# Reading a nanobody interface with a DUF493 protein

The starting design is a 118-residue nanobody (VHH) that sits mainly against strands and a neighboring loop of its target, a DUF493 domain-containing protein from a Lentisphaerota bacterium. All structures here are predictions, and every effect on binding is computed from them rather than measured.

Target: MQPFAIDEAEVYPATHHFRIIITAGSASRGAIEALLADFTVASPLQAGHASAGGRYQSLQVAVHLPCRADHLRLDQALRAIKGVRILL

Starting design: QVQLVEYGGGSVQAGGYLRLSCVASGSLSRFLVMGWYRQAPGKERELVASIFINGNTDYADSVKGRFTISRDNAKNTVYLQMNSLKPEDTAVYYCAAEPIEGFGEQYWGQGTQVTVSS

Backbone model:
């Protein structure tokens, strides 16, 4: 979030790249895919590196976001998925 | 390069308490997740506890309710408070960290011995 007055009209629409860390082997990936069906996906959800020891998995997706409200809705929904440990 | 140094290991009677510290050579804000692993003789290294930059934590089932991971960003330190220690907790404990950039790479400390006597 920027520290000054909001200029979100100049930021959106935009393609935002999410990096999502989940517990490996959890149902989180399927839940994320279901959520993304309501959005315009610019680059499909793909697995990145796993953590050392394999307990966590990085997922990456790019989403076209028309406005801040849609960005916040997606961000909040992603964070609410049980196996999502952190959203970057 | 990042250095991690563990402190606080030692010998204690069953039922006792220890607190391990892991001091990083730089800011903890560089790490997505930090954690403690342990390895007993003849066994594979296992995750004990982890803490993410957002504060979320995970614990191995065998230590839930007894161990607490925490961090102090001002001191570049991650702690493991170990309560109600059991002989089965005897192991070398290692601090590990994975950076935000380069996830999948892992930095390790040299380890500190914890010995729990009956």
């Amino acid at each position: 979030m920027q520290p000054f007055a909001i200029d979100e009209a100049e930021v959106y629409p935009a393609t935002h790249h999410f990096r999502i860390i989940i517990t490996a082997g959890s149902a989180s990936r399927g839940a994320i895919e279901a959520l993304l069906a309501d959005f315009t996906v610019a680059s499909p959800l793909q697995a990145g590196h796993a953590s050392a020891g394999g307990r966590y998995q990085s997922l990456q997706v790019a989403v076209h976001l028309p406005c801040r409200a849609d960005h916040l809705r997606l961000d909040q929904a992603l964070r609410a998925i049980k196996g999502v440990r952190i959203l970057l | 390069q990042v250095q991690l140094v563990e402190y606080g290991g030692g010998s204690v009677q069953a039922g006792g308490y220890l607190r391990l510290s892991c001091v990083a050579s730089g800011s903890l804000s560089r790490f997505l997740v930090m954690g403690w692993y342990r390895q007993a003789p003849g066994k594979e290294r296992e995750l004990v506890a982890s803490i993410f930059i957002n504060g979320n934590t995970d614990y191995a089932d065998s230590v839930k309710g007894r161990f607490t991971i925490s961090r102090d960003n001002a001191k570049n330190t991650v702690y493991l408070q170990m309560n109600s220690l059991k002989p089965e907790d005897t192991a070398v404990y290692y601090c590990a960290a994975e950076p935000i950039e380069g996830f999948g790479e892992q930095y390790w400390g040299q380890g500190t011995q914890v010995t729990v006597s009956s």

Numbering is sequential along each chain, not an antibody scheme. Target residues are always labelled as such; all others are the binder's.

In CDR1, L32 rests on target I21, I86 and L88. CDR2 sets F52 against target Y56, R85 and I86, amid hydrogen bonds and a salt bridge. CDR3 reaches target R19, I21 and the stretch from target H49 to A52, while framework L47 meets target R55. Each round alters the working design, the best so far.

## Round 1: N56A

Q: What does N56A do in CDR2?

A: Computed binding goes down. N56 lies against target R85 and hydrogen-bonds to its backbone. Alanine has no amide to make that bond, a likely reason the variant cannot be placed reliably.

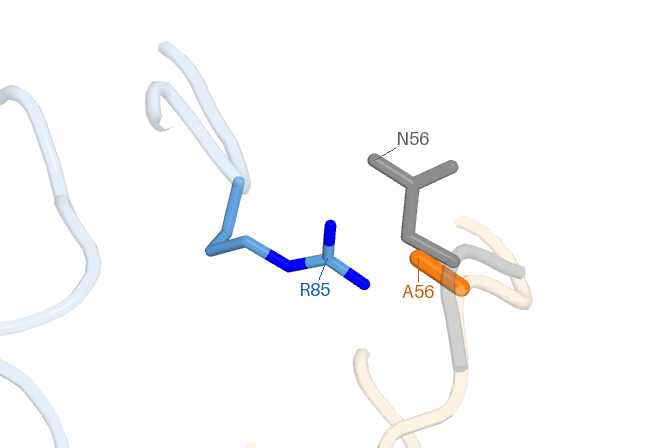
N56A near target R85, with the old side chain gray, the new one orange and target residues blue. Here and below, any dashes link polar atoms that lie close in one sampled model; the text goes by what most predictions agree on, which may be fewer bonds.

## Round 2: F103Y

Q: How does F103Y fare in CDR3?

A: Predicted binding is much weaker. F103 nestles among target I21, H49, A50, S51 and S58. Tyrosine yields no dependable pose, suggesting that this site lacks room or a partner for a hydroxyl.

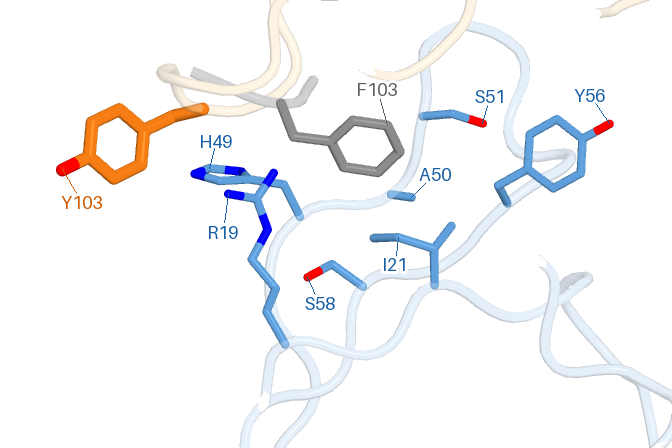
F103Y laid onto the earlier pose, near target I21, H49, A50 and S51.

## Round 3: I53L + N54D + D58K

Q: What follows from I53L + N54D + D58K in CDR2?

A: Computed binding drops sharply, and the pose becomes uncertain. I53 only grazes target I86, but N54 hydrogen-bonds to the target R85 backbone and D58 forms a salt bridge with that arginine. Aspartate lacks asparagine's donor group, and lysine reverses the charge. Either could hurt, though neither is tested alone.

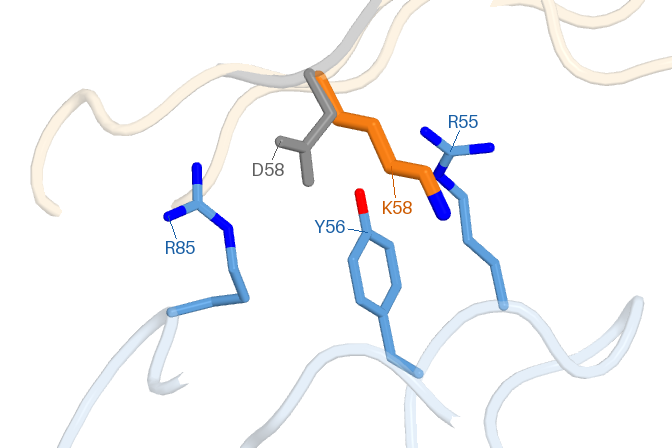
D58K laid onto the earlier pose, near target R55, Y56 and R85.

## Round 4: F52N

Q: What happens with F52N in CDR2?

A: Predicted binding is far weaker. The F52 ring fits against target Y56, R85 and I86. A small, polar asparagine probably cannot fill that space, and no convincing complex emerges.

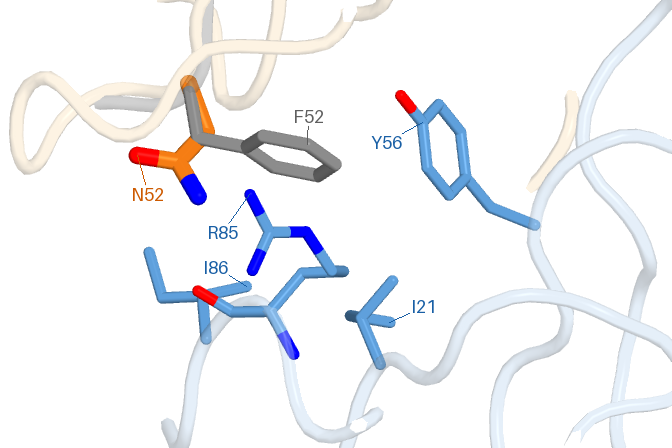
F52N laid onto the earlier pose, near target I21, Y56, R85 and I86.

## Round 5: D58E

Q: How does D58E compare?

A: It weakens predicted binding, leaving the pose in doubt. D58 hydrogen-bonds to target Y56 while pairing with target R85. Glutamate keeps the charge but is longer, so reach appears to matter too.

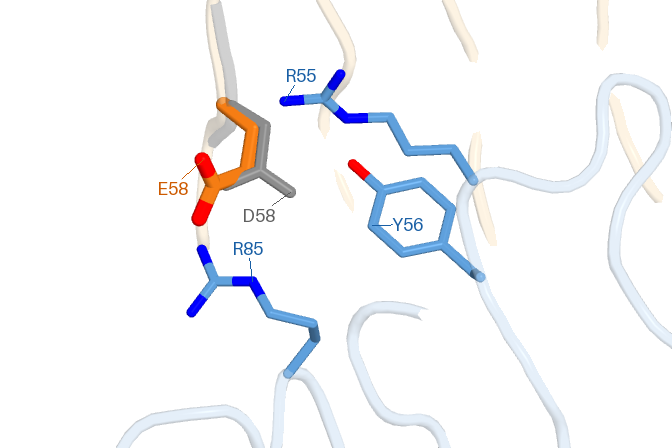
D58E laid onto the earlier pose, near target R55, Y56 and R85.

## Round 6: I53M

Q: What is the effect of I53M?

A: Computed binding goes up, and this becomes the working design. Where isoleucine only brushes target I86, the longer, flexible methionine settles against it. The added nonpolar contact may explain the gain.

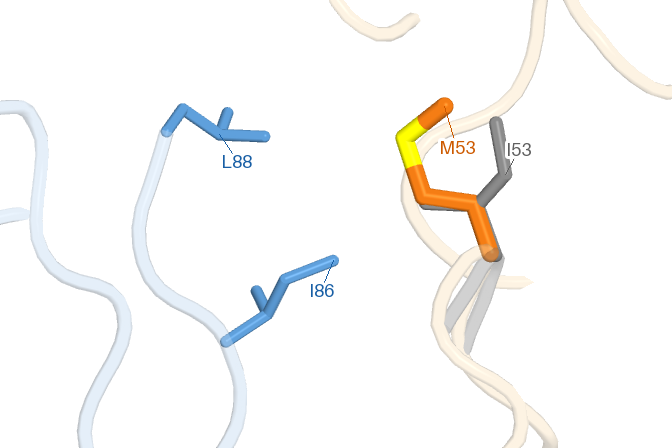
I53M near target I86 and L88.

## Round 7: F52Y

Q: What does F52Y do?

A: Computed binding falls steeply. The nanobody adopts a different pose, in which Y52 hydrogen-bonds to the backbone of target A5 and touches target I6 and V11. The original site around target Y56 and I86 apparently accommodates the hydroxyl poorly.

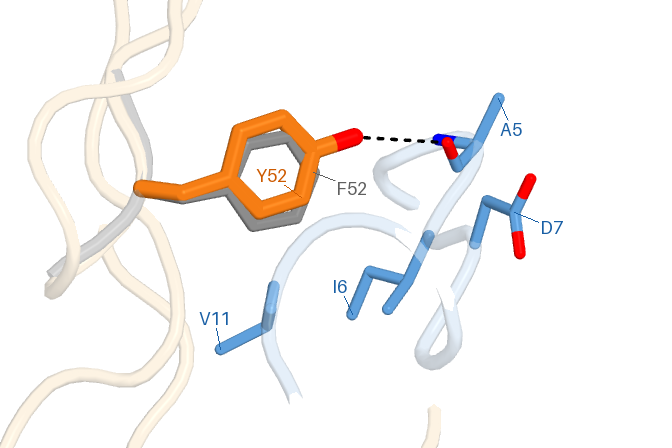
F52Y near target A5, I6, D7 and V11, with the old binder laid onto the new pose.

## Round 8: F103P

Q: How does F103P fare?

A: Predicted binding is much weaker, with no trustworthy pose. Proline removes the aromatic ring lying between target I21 and H49 and constrains the backbone. Together with F103Y, this suggests a site suited to phenylalanine's particular shape.

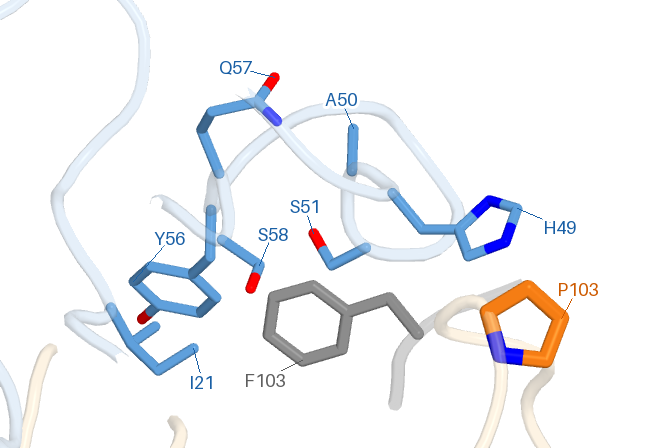
F103P laid onto the earlier pose, near target I21, H49, A50 and S51.

## Round 9: G104W

Q: What comes of G104W in CDR3?

A: Computed binding goes down. Glycine scarcely meets target H49 and A50. Tryptophan leans on target H49, while F103 loses its contact there. The bulky ring may crowd its neighbor or restrict the loop.

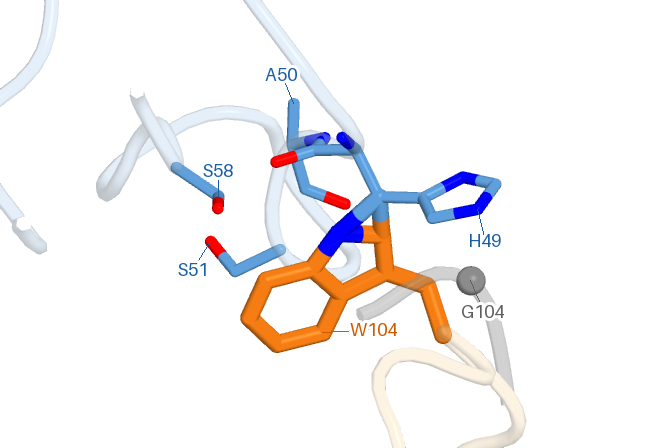
G104W near target H49, A50, S51 and S58.

## Round 10: G102R

Q: And G102R, in the same loop?

A: Predicted binding is about the same, so the working design stands. Neither residue makes steady contact with the target, which probably explains why so large a change matters so little.

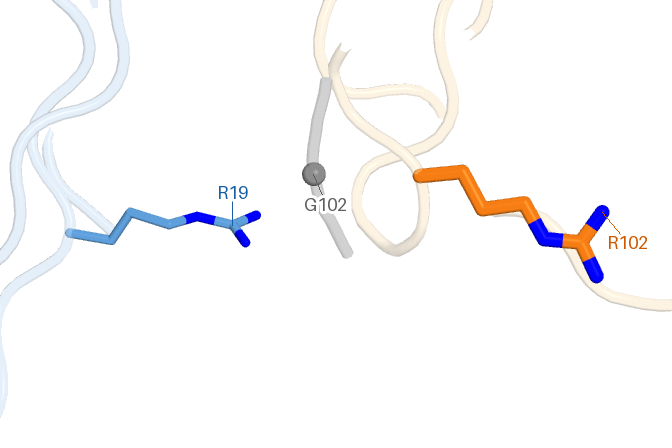
G102R with target R19.

## Round 11: E98H

Q: What does E98H do in CDR3?

A: Computed binding goes down a long way. E98 lies along target S51 and hydrogen-bonds to the backbone of target A52. Histidine's shorter, stiffer side chain may be unable to reproduce that bond, and the placement becomes unreliable.

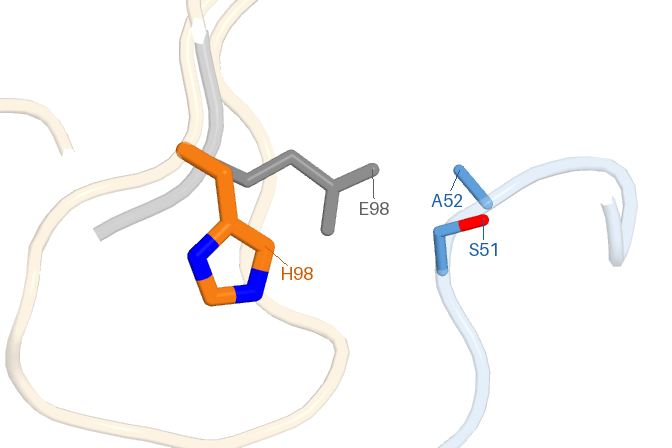
E98H laid onto the earlier pose, near target S51 and A52.

## Round 12: M53L + I100E + G102S

Q: What happens with M53L + I100E + G102S, across CDR2 and CDR3?

A: Predicted binding is stronger, and all three replacements carry forward. The contacts do not explain why. L53 touches target I86 less than methionine does, S102 has no steady partner, and F103 loses target H49. E100 keeps the backbone hydrogen bond to target R19, and its negative charge might suit that arginine, but no single replacement can be credited.

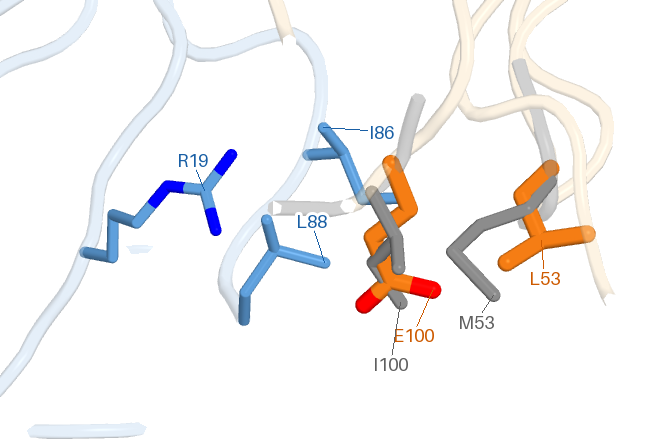
I100E + M53L near target R19, I86 and L88.

## Round 13: E98R

Q: How does E98R compare?

A: It leaves predicted binding far weaker and the pose unresolved. Arginine replaces the carboxylate beside target S51 and A52 with a positive hydrogen-bond donor. As with histidine, losing glutamate's bond to the target backbone is a plausible cause.

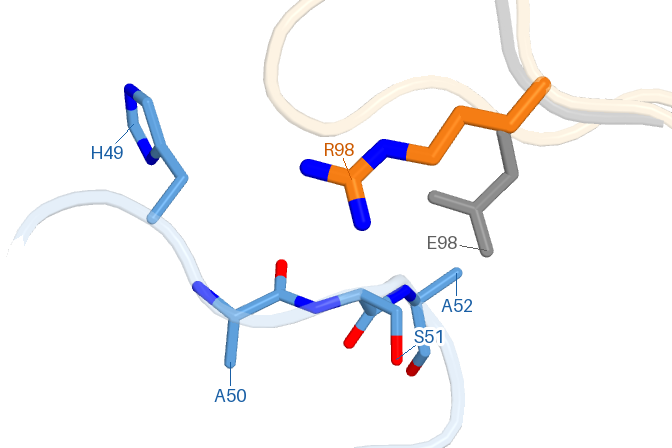
E98R laid onto the earlier pose, near target H49, A50, S51 and A52.

## Round 14: V33L

Q: What does V33L do in CDR1?

A: Computed binding rises, and L33 joins the working design. Valine hardly reaches target Y56, whereas leucine, one carbon longer, rests against it. D58 stops lying against that tyrosine, but the new hydrophobic contact seems to outweigh the loss.

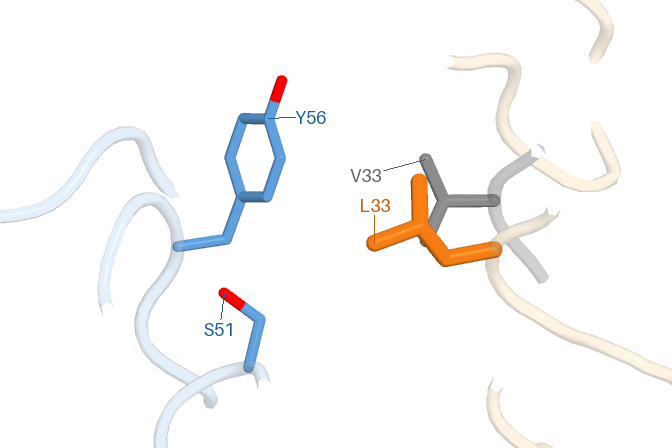
V33L near target S51 and Y56.

## Round 15: F52Y

Q: What does F52Y do in the present working design?

A: Again, predicted binding is far weaker, this time without a credible pose. F52 now touches target I21 as well as target Y56, R85 and I86. A hydroxyl seems to fit these largely nonpolar surroundings no better than before.

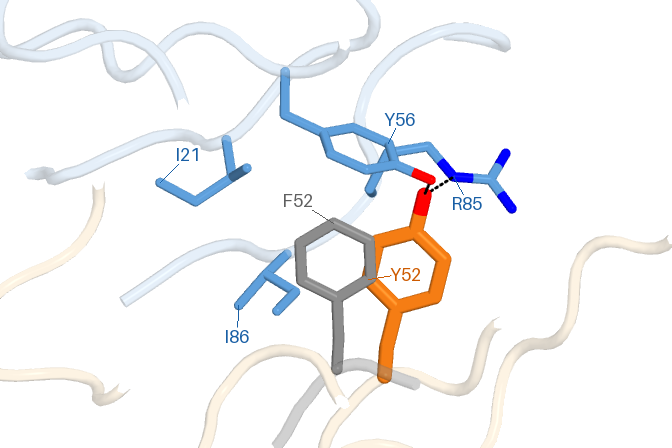
F52Y near target I21, Y56, R85 and I86.

## Round 16: L53R

Q: How does L53R fare?

A: Computed binding is essentially unchanged, and L53 stays. Leucine grazes target I86, and arginine only skims target I86 and L88, while D58 again lies against target Y56. Position 53 probably sits near enough to the rim to tolerate a charge.

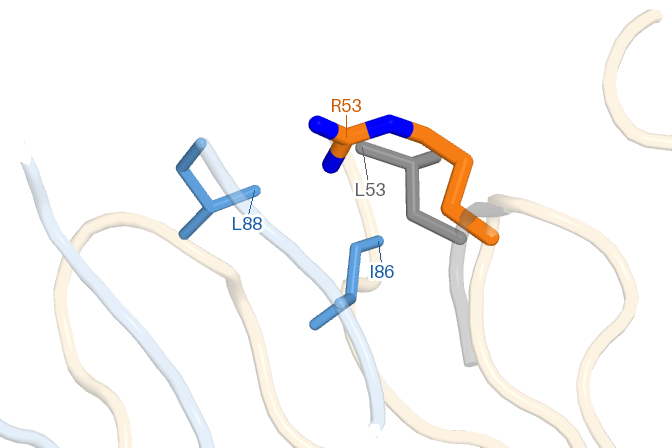
L53R near target I86 and L88.

## Round 17: L33W + S50R + G104R

Q: What follows from L33W + S50R + G104R, one in each CDR?

A: Computed binding goes down sharply, and no firm pose is found. L33 rests on target Y56, S50 hydrogen-bonds to it, and G104 lies just beside the target A50 to A52 loop. All three replacements add bulk, so crowding is plausible, but their effects cannot be separated.

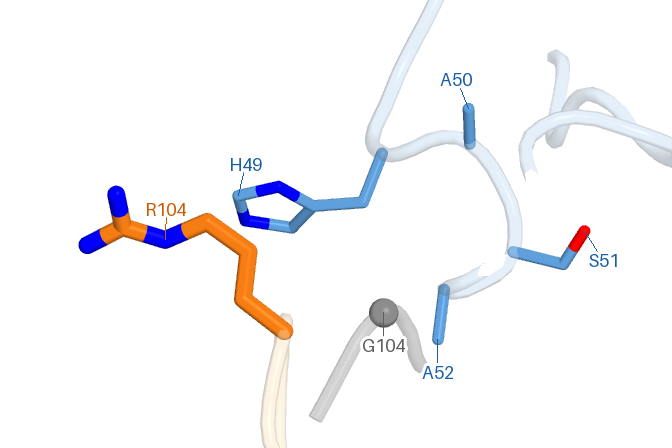
G104R laid onto the earlier pose, near target H49, A50, S51 and A52.

## The final design

The best design comes from round 14 and differs from the start by V33L + I53L + I100E + G102S. Its predicted binding is much stronger, and its interface is modelled with confidence.

Final design: QVQLVEYGGGSVQAGGYLRLSCVASGSLSRFLLMGWYRQAPGKERELVASIFLNGNTDYADSVKGRFTISRDNAKNTVYLQMNSLKPEDTAVYYCAAEPEESFGEQYWGQGTQVTVSS

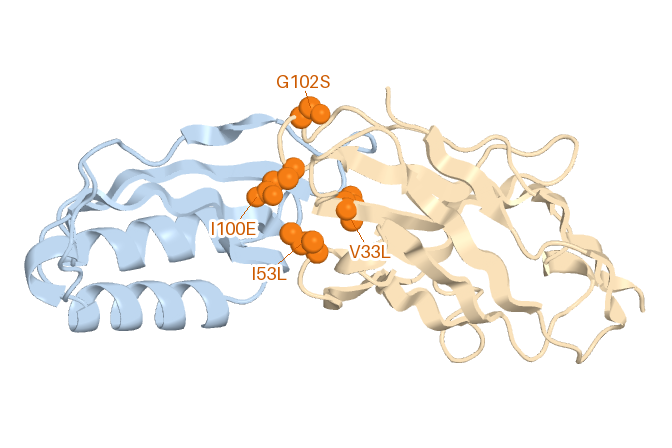
The final complex, with the target pale blue, the binder pale orange and side chains that differ from the start as orange spheres.

## What this target wants

The predictions favor a nonpolar core covering target I21, Y56, I86 and L88, built from L32, L33, F52 and F103. Both aromatic positions do best with phenylalanine, and leucine improves on valine at 33.

Around that core, they favor precisely placed polar groups. N54 and N56 bond to the target R85 backbone, S50 bonds to target Y56, and the short acid D58 engages both. Glutamate at 98 suits the target A52 backbone. E100 bonds to target R19 through its backbone and touches target L88, although its own contribution remains untested. Positions 53 and 102 are more permissive.

The predictions argue against tyrosine or smaller residues at 52 and 103, alanine at 56, a longer acid at 58, histidine or arginine at 98, and bulk at 104.